The target is a BamE domain-containing outer membrane protein assembly factor from Pseudomonas.

Target sequence: MSRLSFLGAGVLGCVAACTNLSSTYRDEPLVAQVHKGMSIEQVRQIGGEPLRTSPRNVSPGSCDDYRLSGVQPYHVAFDADGRVAARGFINCEAFERADYQRLHPVREGGY

Starting binder sequence: NDDDDENIPYNIAKAALKIFKSYLRYLLRYARRRGSRELLREVRYYFRIYRKLKKMFNREFPGFDD

Computed backbone of the complex, before any changes:
């Protein structure tokens, strides 16, 4: 019984430390101003030229890579109409994998 | 290896959640074999915590919520 309490505290600490990025970067223009439905042009006016633009293969559209404060990956993904569909604190490559897993959940080790 | 270095907070949180879920699944199976209602209740409580942590994770990575 006490074993569950010790493990839970360790995991909670790791996840909490790594999932506070919205607060840490809240003053970054891309984090503060970009929202779902914005056009590509609006996002680029907010954040400037992306480091890379990649096609999305799991879903239609494209994905722009940024780096906040020179260190933190941040993506802005657009749908087929050029509107923001997603944004977050990973690069576009990791976003493609996450998007695939979201749409095709599989059970590890199962049939 | 630029990808692994680049997504460090994501990779750490993802690994921690995966380990936590795997351990809870093991404990669930163990509690069922023992027939322990108390342990089952405790494991179910920690699955609720896991779901909350996963929701926080999904909000930061990849951030589908507006």
């Amino acid at each position: 019984m006490s074993r569950l309490s010790f493990l839970g505290a360790g995991v909670l600490g790791c996840v909490a430390a790594c999932t506070n990025l919205s607060s840490t970067y809240r003053d970054e223009p891309l984090v503060a101003q970009v929202h779902k439905g914005m056009s590509i042009e609006q996002v680029r006016q907010i954040g400037g030229e992306p480091l890379r633009t990649s096609p999305r293969n799991v879903s239609p559209g494209s994905c722009d890579d940024y780096r906040l404060s020179g260190v933190q990956p941040y993506h802005v993904a657009f749908d087929a109409d050029g509107r923001v569909a997603a944004r977050g604190f990973i690069n576009c490559e990791a976003f493609e994998r996450a998007d695939y897993q979201r749409l095709h959940p599989v059970r590890e080790g199962g049939y | 290896n630029d990808d692994d270095d680049e997504n460090i907070p994501y990779n750490i949180a993802k690994a921690a959640l995966k380990i936590f879920k795997s351990y809870l699944r093991y404990l669930l199976r163990y509690a069922r074999r023992r027939g322990s209602r108390e342990l089952l209740r405790e494991v179910r409580y920690y699955f609720r915590i896991y779901r909350k942590l996963k929701k926080m994770f999904n909000r930061e990575f990849p951030g589908f919520d507006d």

All structures and binding effects described here are computed rather than measured.

## Position 2

What does Asp2Gly do in the binder's N-terminal loop?

Prediction: Binding is essentially unchanged. Neither residue makes a lasting contact with the target, so there seems little to lose. The starting design remains the current lead.

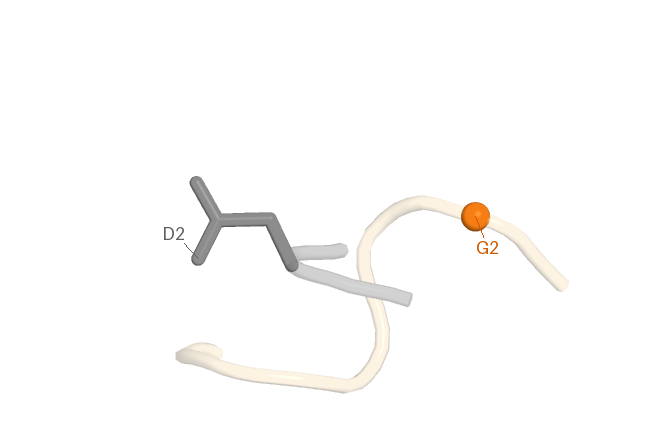
Asp2Gly is shown with the old binder overlaid on the new pose, old side chains being gray, new ones orange and target residues blue, though none is near enough to draw here. Only one of the repeated predictions is pictured each time, with dashes for its possible hydrogen bonds; the text follows the consensus of the predictions, so the two can differ.

## Position 63

How does Gly63Leu fare in the C-terminal loop?

Prediction: This variant is expected to bind more weakly. Glycine grazes target Ala86 and Arg87, while leucine only brushes Ala85 and Ala86. Binder Phe64 also loses contact with target Ala86, suggesting that the added bulk disturbs the loop.

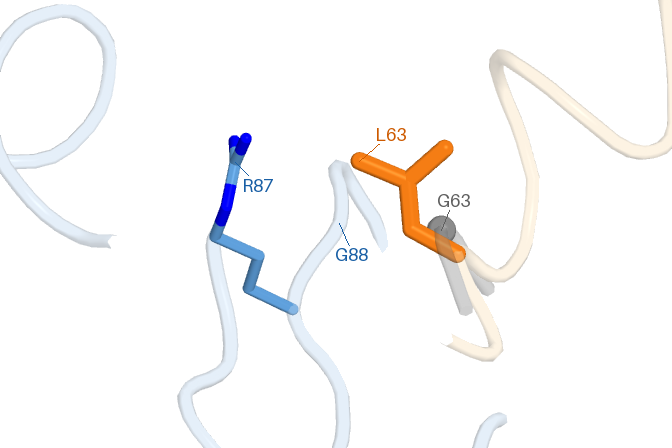
Gly63Leu is shown beside target Arg87 and Gly88.

## Position 61

What happens when Phe61Tyr adds a hydroxyl in helix 2?

Prediction: Modelled binding is reduced. Both rings rest against target Leu21, Phe89 and Ile90, and tyrosine also reaches Cys18 and Thr19, hydrogen bonding to the Cys18 backbone. Binder Pro9 loses target Leu21, although hydrogen bonds appear elsewhere. Burying a hydroxyl in this greasy patch may cost more than it returns.

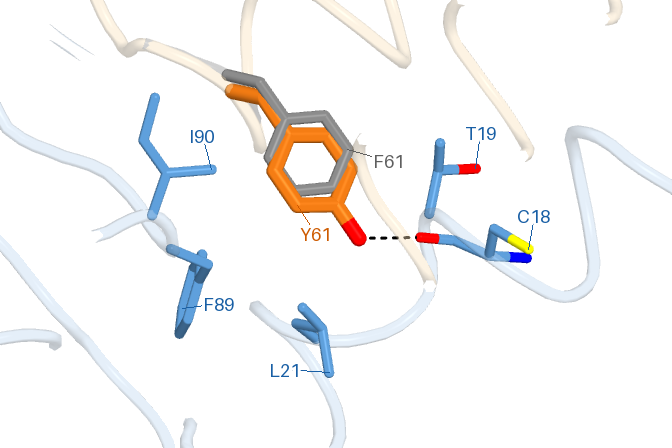
Phe61Tyr sits among target Cys18, Thr19, Leu21, Phe89 and Ile90.

## Position 6

What follows from Glu6Tyr in the N-terminal loop?

Prediction: The result is a predicted loss. Glutamate forms a salt bridge with target Arg67 and touches Pro73 and Asn91. Tyrosine lies against Arg67, Val71 and Pro73, but these contacts apparently cannot replace the charge pairing.

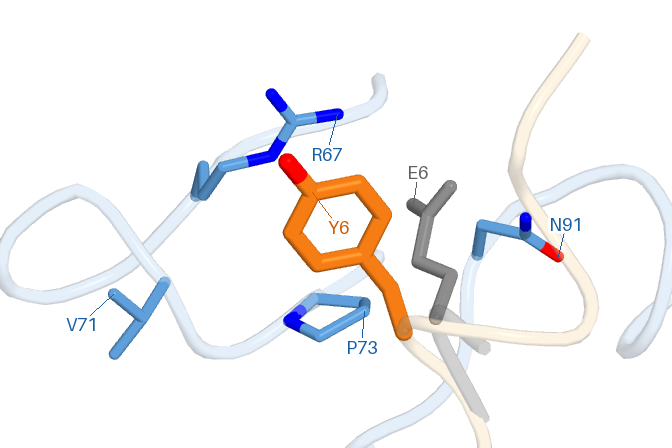
Glu6Tyr is shown with target Arg67, Val71, Pro73 and Asn91.

## Positions 2, 6 and 64

How do the loop mutations Asp2Gly, Glu6Asp and Phe64Trp act together?

Prediction: Computed binding is reduced. Position 2 stays free of the target. The shorter Asp6 keeps the salt bridge to target Arg67 but loses Pro73 and Asn91, while Trp64 keeps phenylalanine's partners and adds target Ala98. Lost packing at position 6 could be responsible, but this variant does not isolate it.

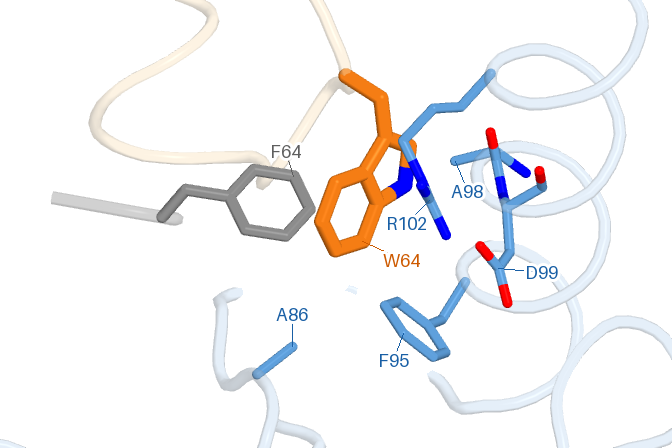
Phe64Trp is shown near target Ala86, Phe95, Ala98, Asp99 and Arg102, with the old binder overlaid on the new pose.

## Positions 3, 6 and 12

What about Asp3Asn and Glu6Tyr in the N-terminal loop, with Ile12Val in helix 1?

Prediction: The predicted loss is large. In the current lead, Asp3 and Glu6 pair with target Arg97 and Arg67, respectively, and Ile12 touches target Cys18. The variant cannot be placed reliably, so its contacts are unknown, though removing both acids may loosen the loop's hold.

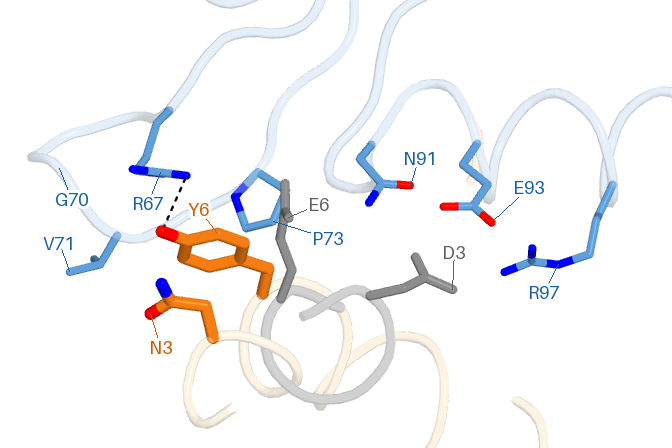
Glu6Tyr and Asp3Asn are drawn with target residues including Arg67, Pro73, Glu93 and Arg97.

## Positions 14, 27 and 42

What comes of combining Lys14Tyr and Leu27Ala in helix 1 with Glu42Ser in helix 2?

Prediction: This variant is predicted to bind far more weakly. Beforehand, Leu27 and Glu42 both meet target Leu4, and Lys14 skims target Gln101. Shorter side chains may leave Leu4 uncovered, but no dependable arrangement emerges, and no single mutation can be blamed.

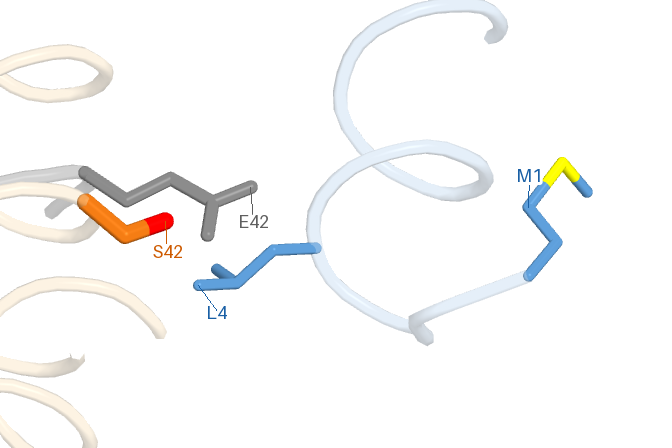
Glu42Ser is shown beside target Met1 and Leu4.

## Position 14

Does Lys14Ser in helix 1 make a difference?

Prediction: Expected binding is reduced. Lysine makes only glancing contact with target Gln101, and serine has no steady partner. So small a change in contacts does not readily explain the result.

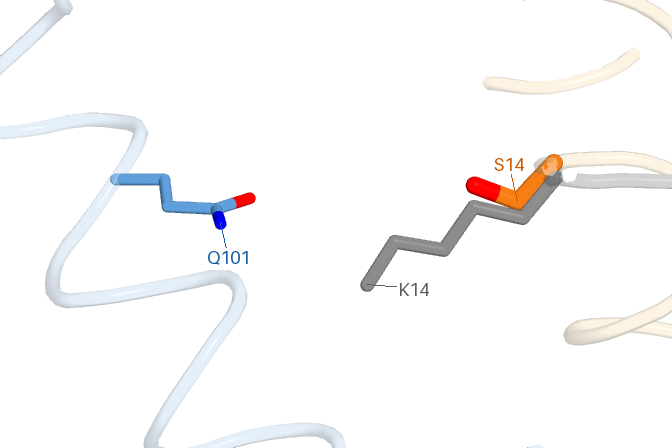
Lys14Ser is shown near target Gln101.

## Position 53

What happens when Leu53Lys places a charge on helix 2?

Prediction: Modelled binding stays about the same. Leucine touches target Leu12 and Val15, whereas lysine keeps only Leu12, probably through its hydrocarbon stem. New contacts elsewhere, including binder Phe20 with target Leu12, may compensate. The mutation is not kept.

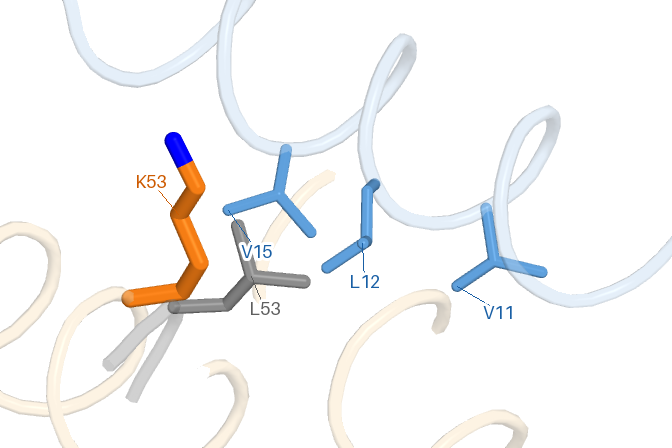
Leu53Lys faces target Val11, Leu12 and Val15.

## Position 20

How does helix 1 respond to Phe20Leu?

Prediction: There is no clear predicted gain or loss. Both side chains rest on target Val11, suggesting that this hydrophobic contact needs no aromatic ring. The current lead retains phenylalanine.

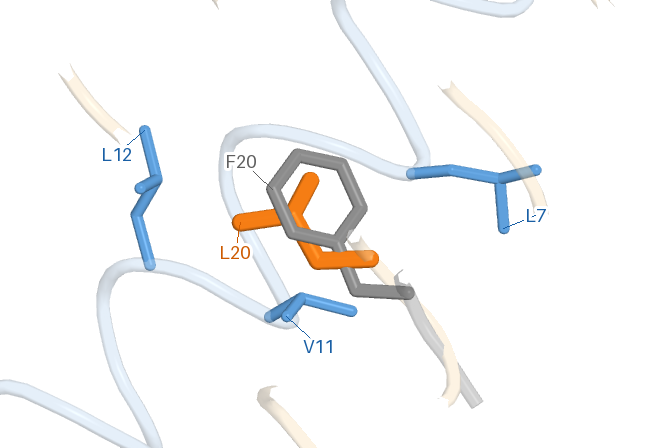
Phe20Leu faces target Leu7, Val11 and Leu12.

## Position 7

What does Asn7Asp do in the N-terminal loop?

Prediction: Computed binding is sharply reduced. Asparagine lies against target Ile90 and hydrogen bonds to both the backbone and side chain of Asn91. With aspartate, the binder's placement becomes uncertain. The two residues have similar shapes, so the lost hydrogen bond donor or the extra charge in an already acidic loop may be the cause.

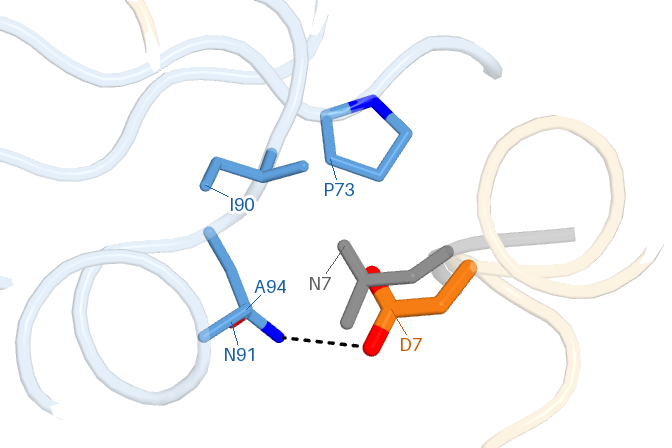
Asn7Asp is drawn with target Pro73, Ile90, Asn91 and Ala94.

## Position 3

What if Asp3Glu lengthens an acid in the same loop?

Prediction: Expected binding is effectively unchanged. Both acids sit against the like-charged target Glu93, but glutamate lacks the salt bridge to target Arg97. That bridge therefore seems dispensable here. The starting design is still the current lead.

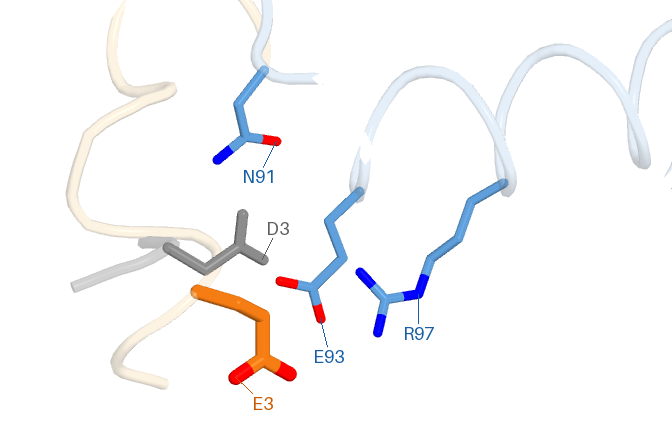
Asp3Glu is shown near target Asn91, Glu93 and Arg97.

## Positions 2, 18 and 64

How do Asp2Gly and Phe64Trp in the loops fare with Lys18Arg in helix 1?

Prediction: This variant is predicted to bind more tightly and becomes the current lead, carrying all three mutations forward. Trp64 keeps target Phe95, Asp99 and Arg102 and trades Ala86 for Ala98, its broader ring perhaps suiting this surface. Gly2 only brushes target Glu93, and Arg18 has no steady partner.

The N-terminal contacts also shift. Binder Asp5 pairs with target Arg52 and Arg67, despite nearing target Asp65. Binder Glu6 loses its salt bridge, and Asn7 its bond to the target's Asn91 backbone. No mutation can take the credit alone, especially as Asp2Gly and Phe64Trp give a predicted loss alongside Glu6Asp.

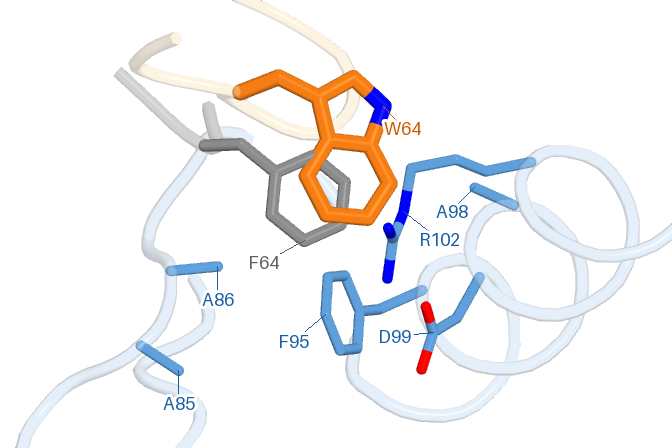
Phe64Trp is shown with target Ala85, Ala86, Phe95, Ala98, Asp99 and Arg102.

## Positions 6, 7 and 53

What do Glu6Arg and Asn7Leu in the N-terminal loop, plus Leu53His in helix 2, do to the current lead?

Prediction: Modelled binding is reduced. Glu6 scarcely meets the target, whereas Arg6 brings a positive charge against target Arg67. Leu7 touches target Pro73 and Ile90 but gives up asparagine's hydrogen bonds, now to Gln72 and the Phe89 backbone. His53 keeps leucine's partners, and Asp5 loses its salt bridges. Repulsion and lost polar contacts may both contribute.

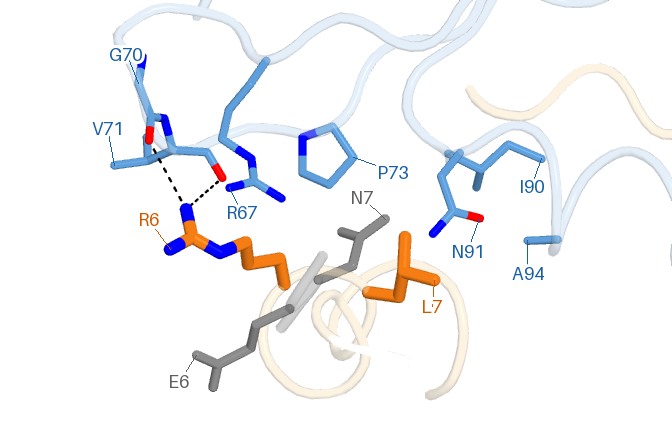
Asn7Leu and Glu6Arg are drawn with target residues including Arg67, Pro73, Ile90 and Asn91.

## Position 9

What is the effect of Pro9Ile in helix 1?

Prediction: Weaker binding is expected. Both residues touch target Cys18 and Leu21, but the preceding loop changes partners: binder Asp5 loses its salt bridges, and Asp4 gains one with target Arg97. Proline's rigidity may help set the start of the helix.

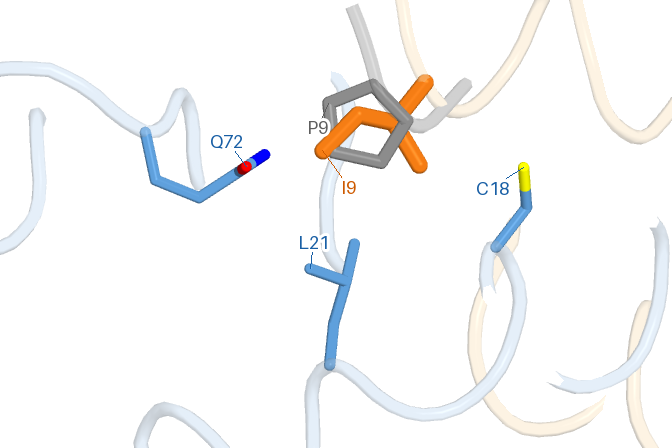
Pro9Ile is shown beside target Cys18, Leu21 and Gln72.

## Position 62

What is the effect of Pro62Met at the end of helix 2?

Prediction: Modelled binding is improved, and this variant becomes the current lead. Proline touches target Phe95 and Ala98, and its backbone hydrogen bonds to target His75. Methionine loses that bond but adds target Ile90, while binder Gly63 gains a backbone hydrogen bond with target Arg87. The longer, flexible side chain may fill this hydrophobic patch better, outweighing the accompanying loss of binder Asp5's salt bridges.

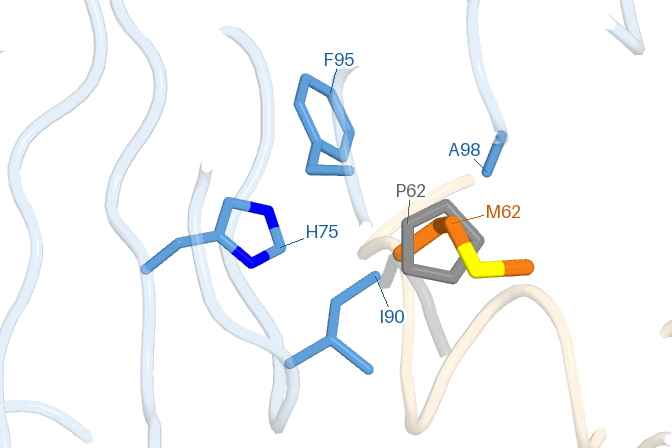
Pro62Met is shown among target His75, Ile90, Phe95 and Ala98.

## The resulting design

The best design overall carries Asp2Gly, Lys18Arg, Pro62Met and Phe64Trp. It is predicted to bind far more tightly than the starting binder, with a confidently modelled interface.

Final binder sequence: NGDDDENIPYNIAKAALRIFKSYLRYLLRYARRRGSRELLREVRYYFRIYRKLKKMFNREFMGWDD

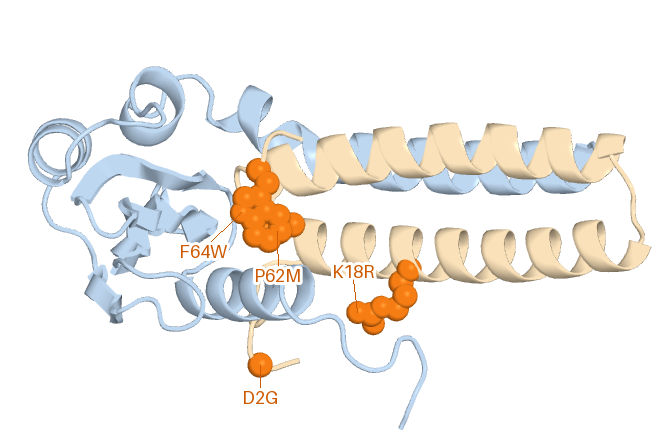
The final complex shows the target in pale blue and the binder in pale orange, with side chains that differ from the start as orange spheres.

## What does this target want from a binder?

The predictions favor a hydrophobic face along the target's N-terminal stretch from Leu4 to Cys18, supplied by binder Ile12, Leu17, Phe20, Tyr23, Leu27, Tyr46 and Leu53. This face tolerates leucine at position 20 or lysine at 53.

Near the binder's C-terminus, they favor Glu60 hydrogen bonding to the target around Ser22, Phe61 against target Leu21, Phe89 and Ile90, and Met62 against target Ile90, Phe95 and Ala98. Glycine suits position 63, and an aromatic ring at 64 covers target Phe95 and Arg102, although tryptophan's own contribution is unresolved. Toward the other end, they favor keeping Asn7, Pro9 and Lys14.

The computed results argue against aspartate at binder position 7 most strongly of any single mutation. They also disfavor tyrosine at 6 or 61, leucine at 63 and, less certainly, a positive charge facing target Arg67.